# Refining a helical minibinder against a tail assembly chaperone

The starting design is a 75-residue, three-helix minibinder that rests mainly through its first two helices on its target, a tail assembly chaperone from Emilbogenvirinae.

Target sequence: MGTSFESLVSRAQKRNKGKNRKPFVLEIQDDDPITIAYPDAVKSMEYEAATTVREQIRILAGADYPRLMDLFRGEDISVVQILLTEMWDQWNDDSHDVPGGKEV

Starting design: MDEELLRLLEKQLRRIMRKLDAGEDLPDAYVFFGGIRNVVREVLARNPDSSERARRVRRLFEEVAEKVERLRAAA

In silico complex, binder last:
């Protein structure tokens, strides 16, 4: 009996159960929020290959990329860098065992 | 000055290094490093010796990058 794609998916889901992969939500005053999902396998591979922050944002944001570019117009580049950094801070959060946030 | 951004990047690099040193969740550690490595490079390029934090982040980034390379080569 060989390996099935569905078996791989099930095993990966069990391995990843409990990990904080919630979508990142960017709230925007007087507008719909932009919701950026944790990258799937294809986006993750494309993201790893990307050599610029702009391309990395494009890959993660997908269809919302034009809205993000409009929001960034007139802003310092650090705004983009902070956004990307905060998305990965959420997804790389190891404070689940410390209720109420980190104190150290 | 980019102190807030450097603080957040330092925090994440330390989390990544912790995973690398423990040998825990290595695939995740590699993804997280890929997630921020370009931002780290950009921020450090404009903060070459601007503060103690900038120097710590540069050293930590180099250590994480070296460890990732070594672990991936050994796998």
């Amino acid at each position: 009996m060989g390996t099935s794609f569905e078996s791989l998916v099930s095993r990966a889901q069990k391995r990843n159960k409990g990990k904080n992969r919630k979508p990142f939500v960017l709230e925007i005053q007087d507008d719909d929020p932009i919701t950026i999902a944790y990258p799937d396998a294809v986006k993750s591979m494309e993201y790893e290959a990307a050599t610029t922050v702009r391309e990395q944002i494009r890959i993660l944001a997908g269809a919302d990329y034009p809205r993000l570019m409009d929001l960034f117009r007139g802003e310092d580049i650090s705004v983009v860098q902070i956004l990307l950094t905060e998305m990965w801070d959420q997804w790389n959060d190891d404070s689940h065992d410390v209720p109420g946030g980190k104190e150290v | 000055m980019d102190e807030e951004l450097l603080r957040l990047l330092e925090k994440q690099l330390r989390r990544i290094m912790r995973k690398l040193d423990a040998g825990e969740d290595l695939p995740d550690a590699y993804v997280f490093f890929g997630g921020i490595r370009n931002v780290v490079r950009e921020v450090l390029a404009r903060n070459p010796d601007s503060s103690e934090r900038a120097r710590r982040v540069r050293r930590l980034f180099e250590e994480v990058a070296e460890k990732v390379e070594r672990l991936r080569a050994a796998a």

Binder helix 1 follows the target helix bearing Q81, T85, W88 and D89. Helix 2 lies between that helix and the target stretch from Y47 to Q56, while helix 3 contributes a salt bridge to target E48.

All structures here are predicted, and the binding outcomes are computed from their interfaces, not measured. Each variant is built on, and compared with, the best design so far, called the working design.

## P27L and E42D

In binder helix 2, P27 has no lasting target contact, while E42 rests against target V53 and hydrogen-bonds to Q81. Together the replacements are predicted to be neutral, and neither is kept. L27 only grazes target R15, and the shorter D42 scarcely reaches V53 and Q81. A new hydrogen bond from binder R41 to the target T51 backbone may offset the losses.

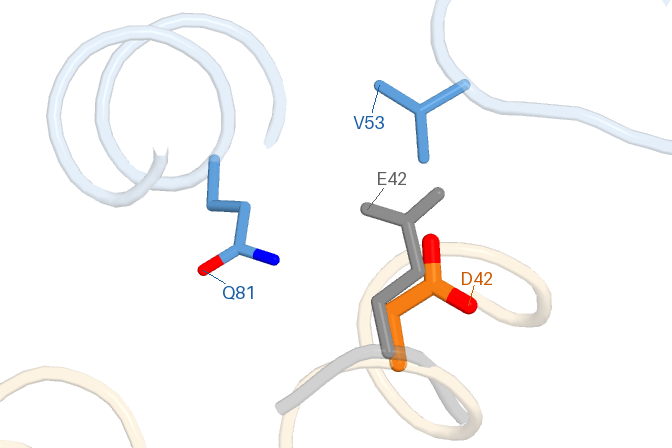
E42D beside target V53 and Q81, with the old side chain gray, the new one orange and target residues blue. In every panel, a dashed line is a polar contact in that particular model; the text follows the consensus of the predictions, so the two can differ.

## F32I and R72H

F32 in helix 2 lies against target W88, W91 and N92, and R72 in helix 3 pairs with target E48. This variant is predicted to bind more weakly and is set aside. The smaller I32 misses W91, and H72 loses the salt bridge. Either change could be responsible.

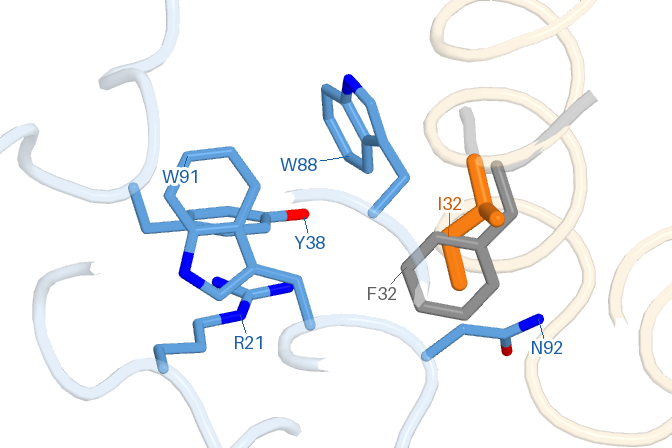
F32I near target W88, W91 and N92.

## R18K

Binder R18, in helix 1, only brushes target D94. Lysine is predicted to leave binding about the same, so the starting design stays. K18 keeps the positive charge but has no steady partner, suggesting that the marginal contact contributes little.

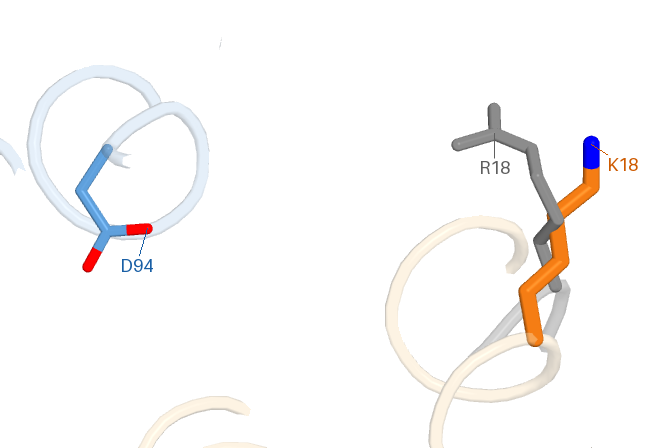
R18K with target D94.

## D28W and R37N

On helix 2, D28 forms salt bridges with target K19 and R21, and R37 hydrogen-bonds to the target backbone at E48 and A50. The pair of replacements is predicted to diminish binding sharply and is dropped. W28 lies against target K19, R21 and Y38, hydrogen-bonding to the last, while N37 merely skims target Q56. The added packing apparently cannot repay the lost charge pairing and backbone bonds, though the two effects cannot be separated.

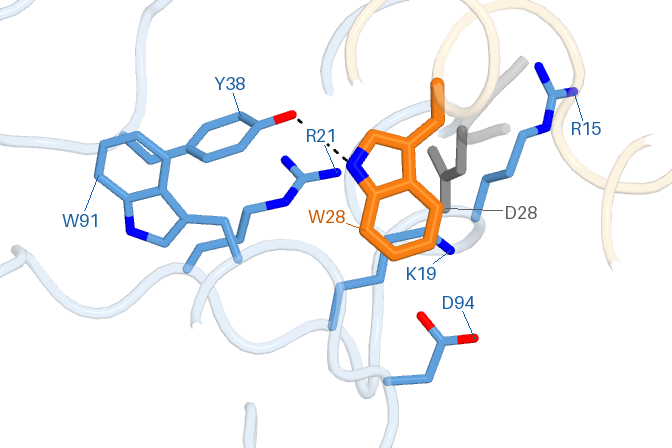
D28W among target K19, R21 and Y38.

## G35W

G35 in helix 2 hydrogen-bonds through its backbone to target Y47 and W88. Tryptophan here is expected to hurt binding badly, and glycine stays. W35 touches target Y38, P39, Y47 and W88, but the backbone bonds vanish and binder L5, L9 and Q12 lose contacts with target T85. Having no side chain probably lets glycine bring the helix closer than a bulky residue can.

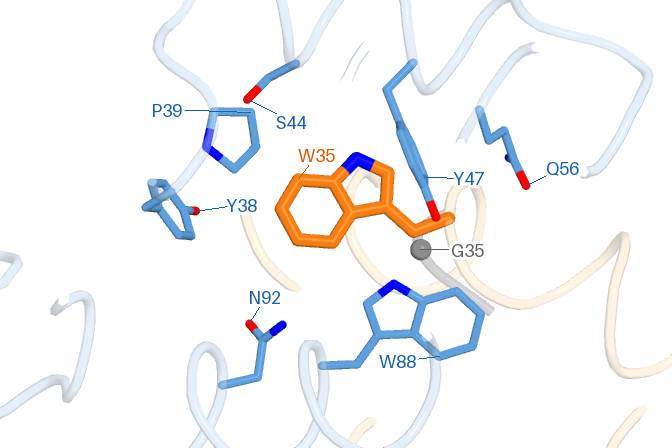
G35W with target Y38, P39, Y47 and W88.

## L8S

Binder L8, in helix 1, leans on target T85. Serine is predicted to boost binding, and this variant becomes the working design. S8 makes only glancing contact with target T85 and D89, so its contacts do not explain the gain. A small polar residue may simply suit this polar edge better.

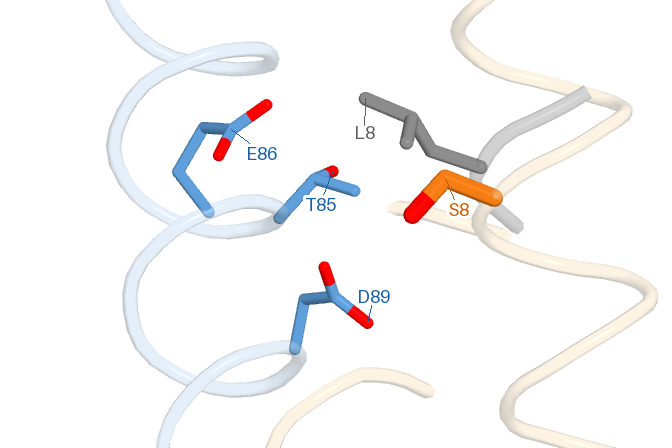
L8S beside target T85, E86 and D89.

## Q12K and R46Y

Q12 in helix 1 hydrogen-bonds to the target backbone at T85 and D89 and also contacts W88 and N92. R46 in helix 2 hydrogen-bonds to target Q81. The variant is predicted to bind much more weakly and is discarded. K12 gives up the hydrogen bonds and forms a salt bridge with D89, while binder K11 loses its own. Y46 leaves Q81 for target I77. Lost hydrogen bonding at either site is a plausible cause.

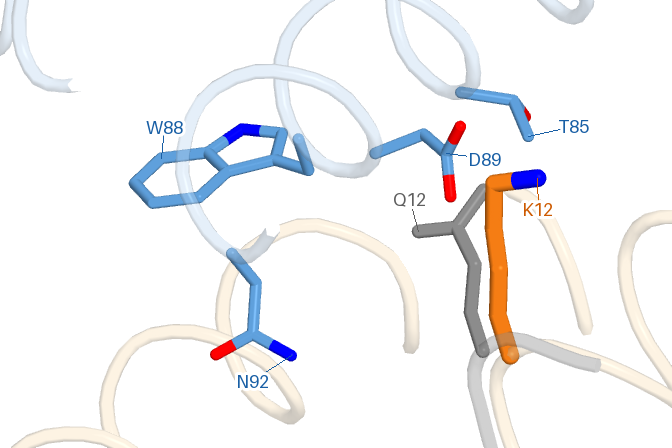
Q12K with target T85, W88, D89 and N92.

## R15E, E24Q, F32Q and E42K

Binder R15 in helix 1 touches target N92 and pairs with D93, whereas loop residue E24 has no regular partner. Binder F32 covers target W88, W91 and N92, and E42 meets target V53 and Q81. The combination is predicted to be strongly deleterious and is not kept. E15 and Q24 make no stable contact, Q32 retains only N92, and K42 hardly reaches its neighbors. Lost aromatic packing and a negative charge near the target's aspartates are both likely contributors.

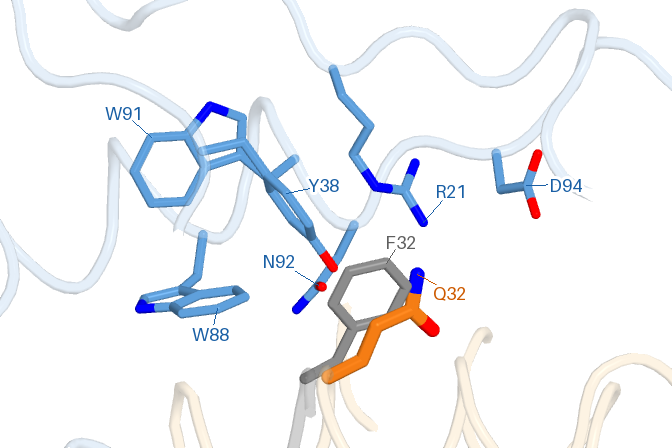
F32Q near target W88, W91 and N92.

## R18E and R46K

In the working design, R18 forms a salt bridge with target D94, and R46 hydrogen-bonds to target Q81. These replacements are expected to make little difference and are not adopted. E18 loses its partner, while K46 preserves the Q81 bond. The salt bridge from position 18 thus seems dispensable, and lysine appears an adequate donor at 46.

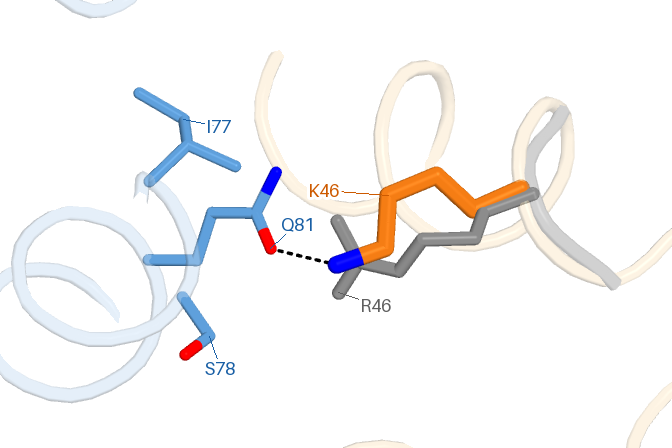
R46K beside target I77, S78 and Q81.

## Q12F

Binder Q12, which bonds to the target backbone at T85 and D89, is now replaced alone. Phenylalanine is predicted to diminish binding greatly, so glutamine remains. F12 sits against target W88, D89 and N92, but its ring cannot make the amide's hydrogen bonds. Binder K11 also loses D89, and I36 moves from W88 to T85. This site seems to need specific polar contacts more than bulk.

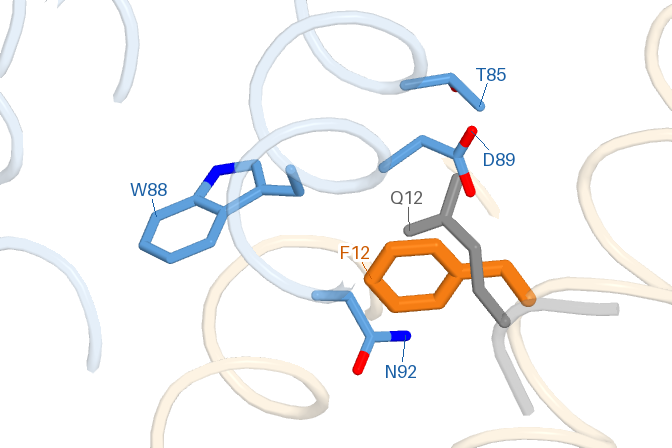
Q12F with target T85, W88, D89 and N92.

## F32W and G34A

In helix 2, F32 contacts target W88, W91 and N92, and the G34 backbone hydrogen-bonds to target Q56. The variant is predicted to bind more tightly, and both replacements join L8S in the working design. W32 keeps W88 and N92, though not W91. A34 retains the backbone bond and adds packing against target E48. The larger ring, the new methyl group or both may fill the interface better, despite some contacts lost from helix 1.

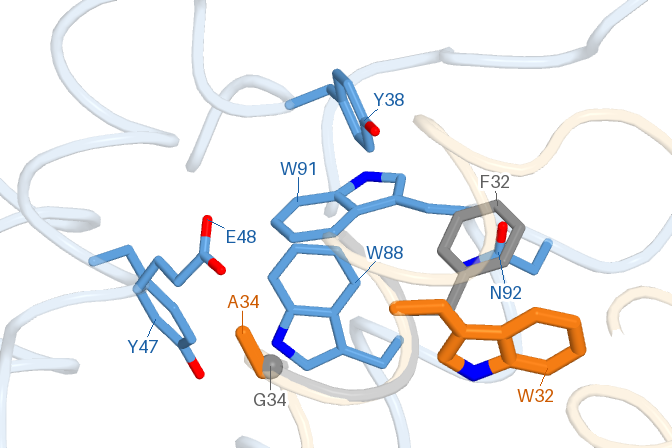
F32W and G34A with target E48, W88, W91 and N92.

## K11R and N38I

K11 in helix 1 pairs with target D89. N38 in helix 2 hydrogen-bonds to target Q56 and the A50 backbone, and touches T51 and T52. The replacements are predicted to be neutral, leaving the working design unchanged. R11 maintains the salt bridge, while I38 nestles against target T51, T52, V53 and Q56. Extra nonpolar contact may roughly balance the lost hydrogen bonds.

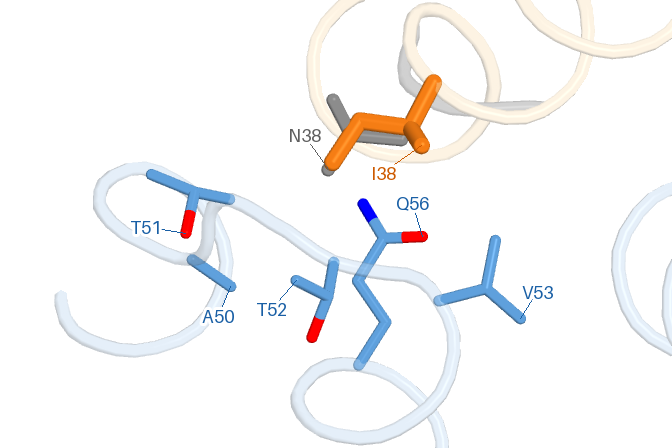
N38I beside target A50, T51, T52, V53 and Q56.

## D21N, V31L, N38I and E42Q

D21 in helix 1 has no persistent target contact. In helix 2, V31 touches target S44 and W88, N38 bonds to target A50 and Q56, and E42 contacts target V53 and Q81. This set is predicted to be beneficial, and all four replacements are carried forward. N21 remains unengaged, L31 also reaches target Y47, I38 again packs against V53 and its neighbors, and Q42 keeps only the Q81 bond. Broader hydrophobic packing may explain the gain, although the preceding variant suggests that N38I is not enough alone.

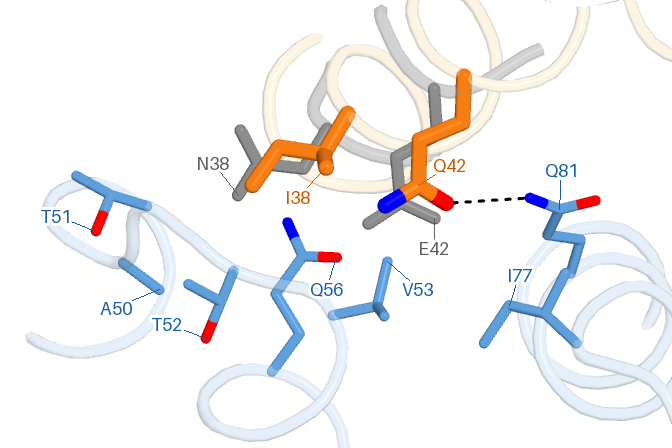
N38I and E42Q with target T51, V53, Q56 and Q81.

## G35Y, I36V, V39Y and R46Y

Along helix 2, G35 bonds to target Y47 and W88, I36 touches W88, V39 sits against target Q81 and L84, and R46 bonds to Q81. The variant is predicted to bind far more weakly and is rejected. The binder shifts on the target: Y35 now contacts target Q81, L84, T85 and W88, Y39 meets target V53 and Q81, and V36 and Y46 disengage. As with G35W, bulk at position 35 may prevent close seating, but the other replacements could share the cost.

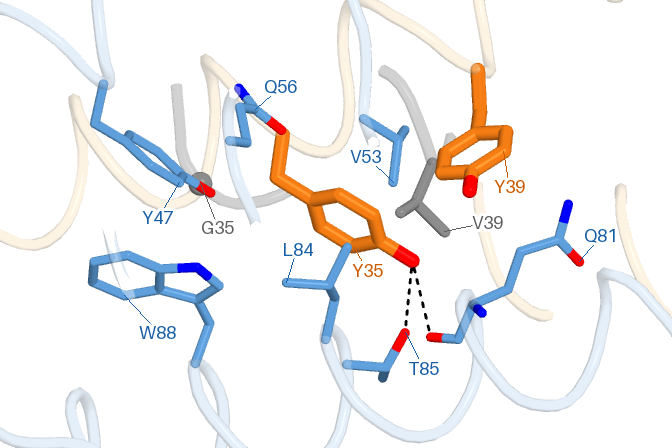
G35Y and V39Y among target Y47, V53, Q81, L84 and W88.

## L9F, I38V, V39S and Q42E

Binder L9 in helix 1 rests on target T85. In helix 2, I38 covers target T51, T52, V53 and Q56, V39 touches target Q81 and L84, and Q42 bonds to Q81. Predicted binding is essentially unchanged, and the working design stands. F9 and V38 keep the same partners, S39 loses L84, and E42 regains V53. Binder L31 trades target Y47 for E48, and W32 slips off target W88. The replaced positions appear fairly tolerant, although gains and losses may cancel.

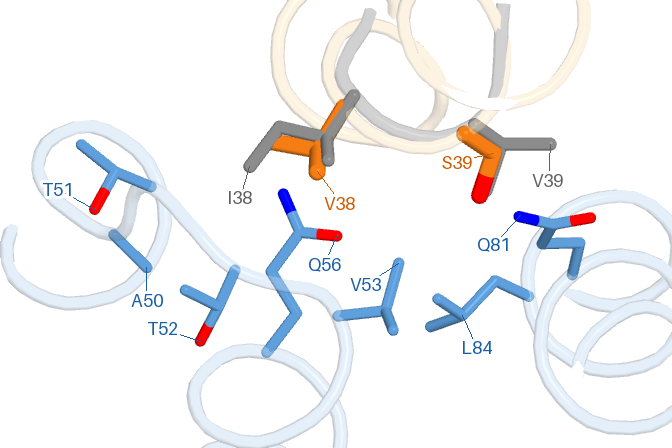
I38V and V39S with target T51, V53, Q56, Q81 and L84.

## L9W, Q12E, R15M and I38L

Binder L9 touches target T85, Q12 bonds to the T85 backbone, and R15 engages target D94 and the N92 backbone. Binder I38 packs around target V53. These replacements are expected to hurt binding and are not retained. W9 adds a hydrogen bond to T85, but E12 loses its backbone bond and puts a negative charge beside target D89. M15 only skims N92, L38 misses V53, and binder R37 loses its bonds to the target backbone. A poorer match to the acidic patch is a likely, though unisolated, cause.

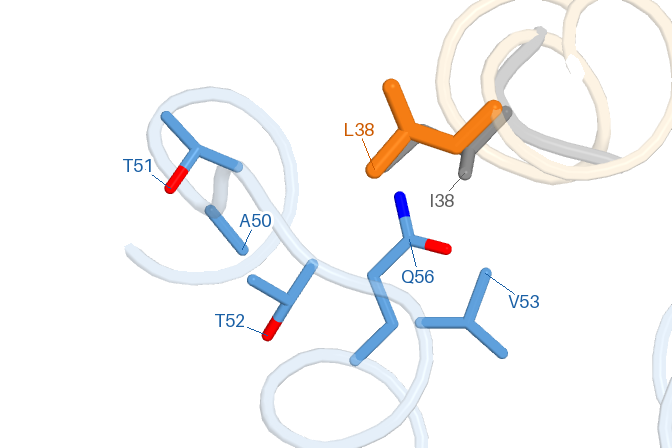
I38L beside target T51, T52, V53 and Q56.

## The final design and what the target favors

The best design overall carries L8S, D21N, V31L, F32W, G34A, N38I and E42Q. It is predicted to bind much more tightly than the starting design, and its interface is modelled with confidence.

Final design: MDEELLRSLEKQLRRIMRKLNAGEDLPDAYLWFAGIRIVVRQVLARNPDSSERARRVRRLFEEVAEKVERLRAAA

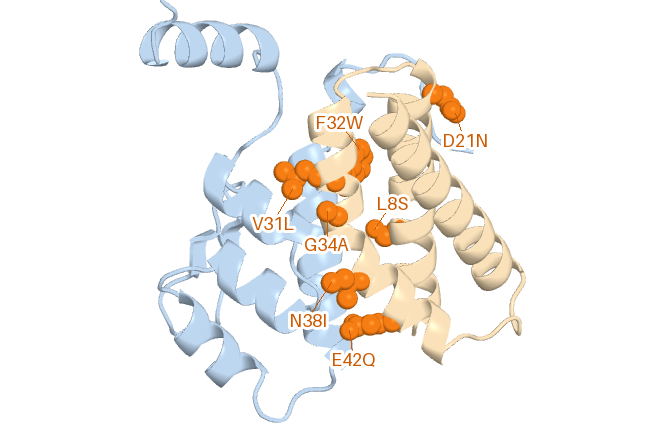
The final complex, with the target pale blue, the binder pale orange and side chains that differ from the start as orange spheres.

The predictions favor a closely seated helix 2, with glycine at binder position 35 bonding to target Y47 and W88. Around it they favor nonpolar side chains: leucine at 31, an aromatic ring at 32, alanine at 34, and isoleucine or valine at 38. These four preferences come from combined replacements, so their individual contributions remain uncertain.

Polar contacts frame this core. On binder helix 1, the predictions favor a small serine at 8, glutamine at 12 to bond with the target T85 backbone, and positive residues at 11 and 15 facing target D89, D93 and D94. On helix 2, the favored design keeps D28 opposite target K19 and R21, R37 against the target backbone, and hydrogen-bonding side chains at 42 and 46 for target Q81.

The changes to avoid, according to the predictions, are bulk at binder position 35 and loss of the glutamine at 12. With less certainty, they also disfavor removing the ring at 32 or the charges at 15, 28 and 37.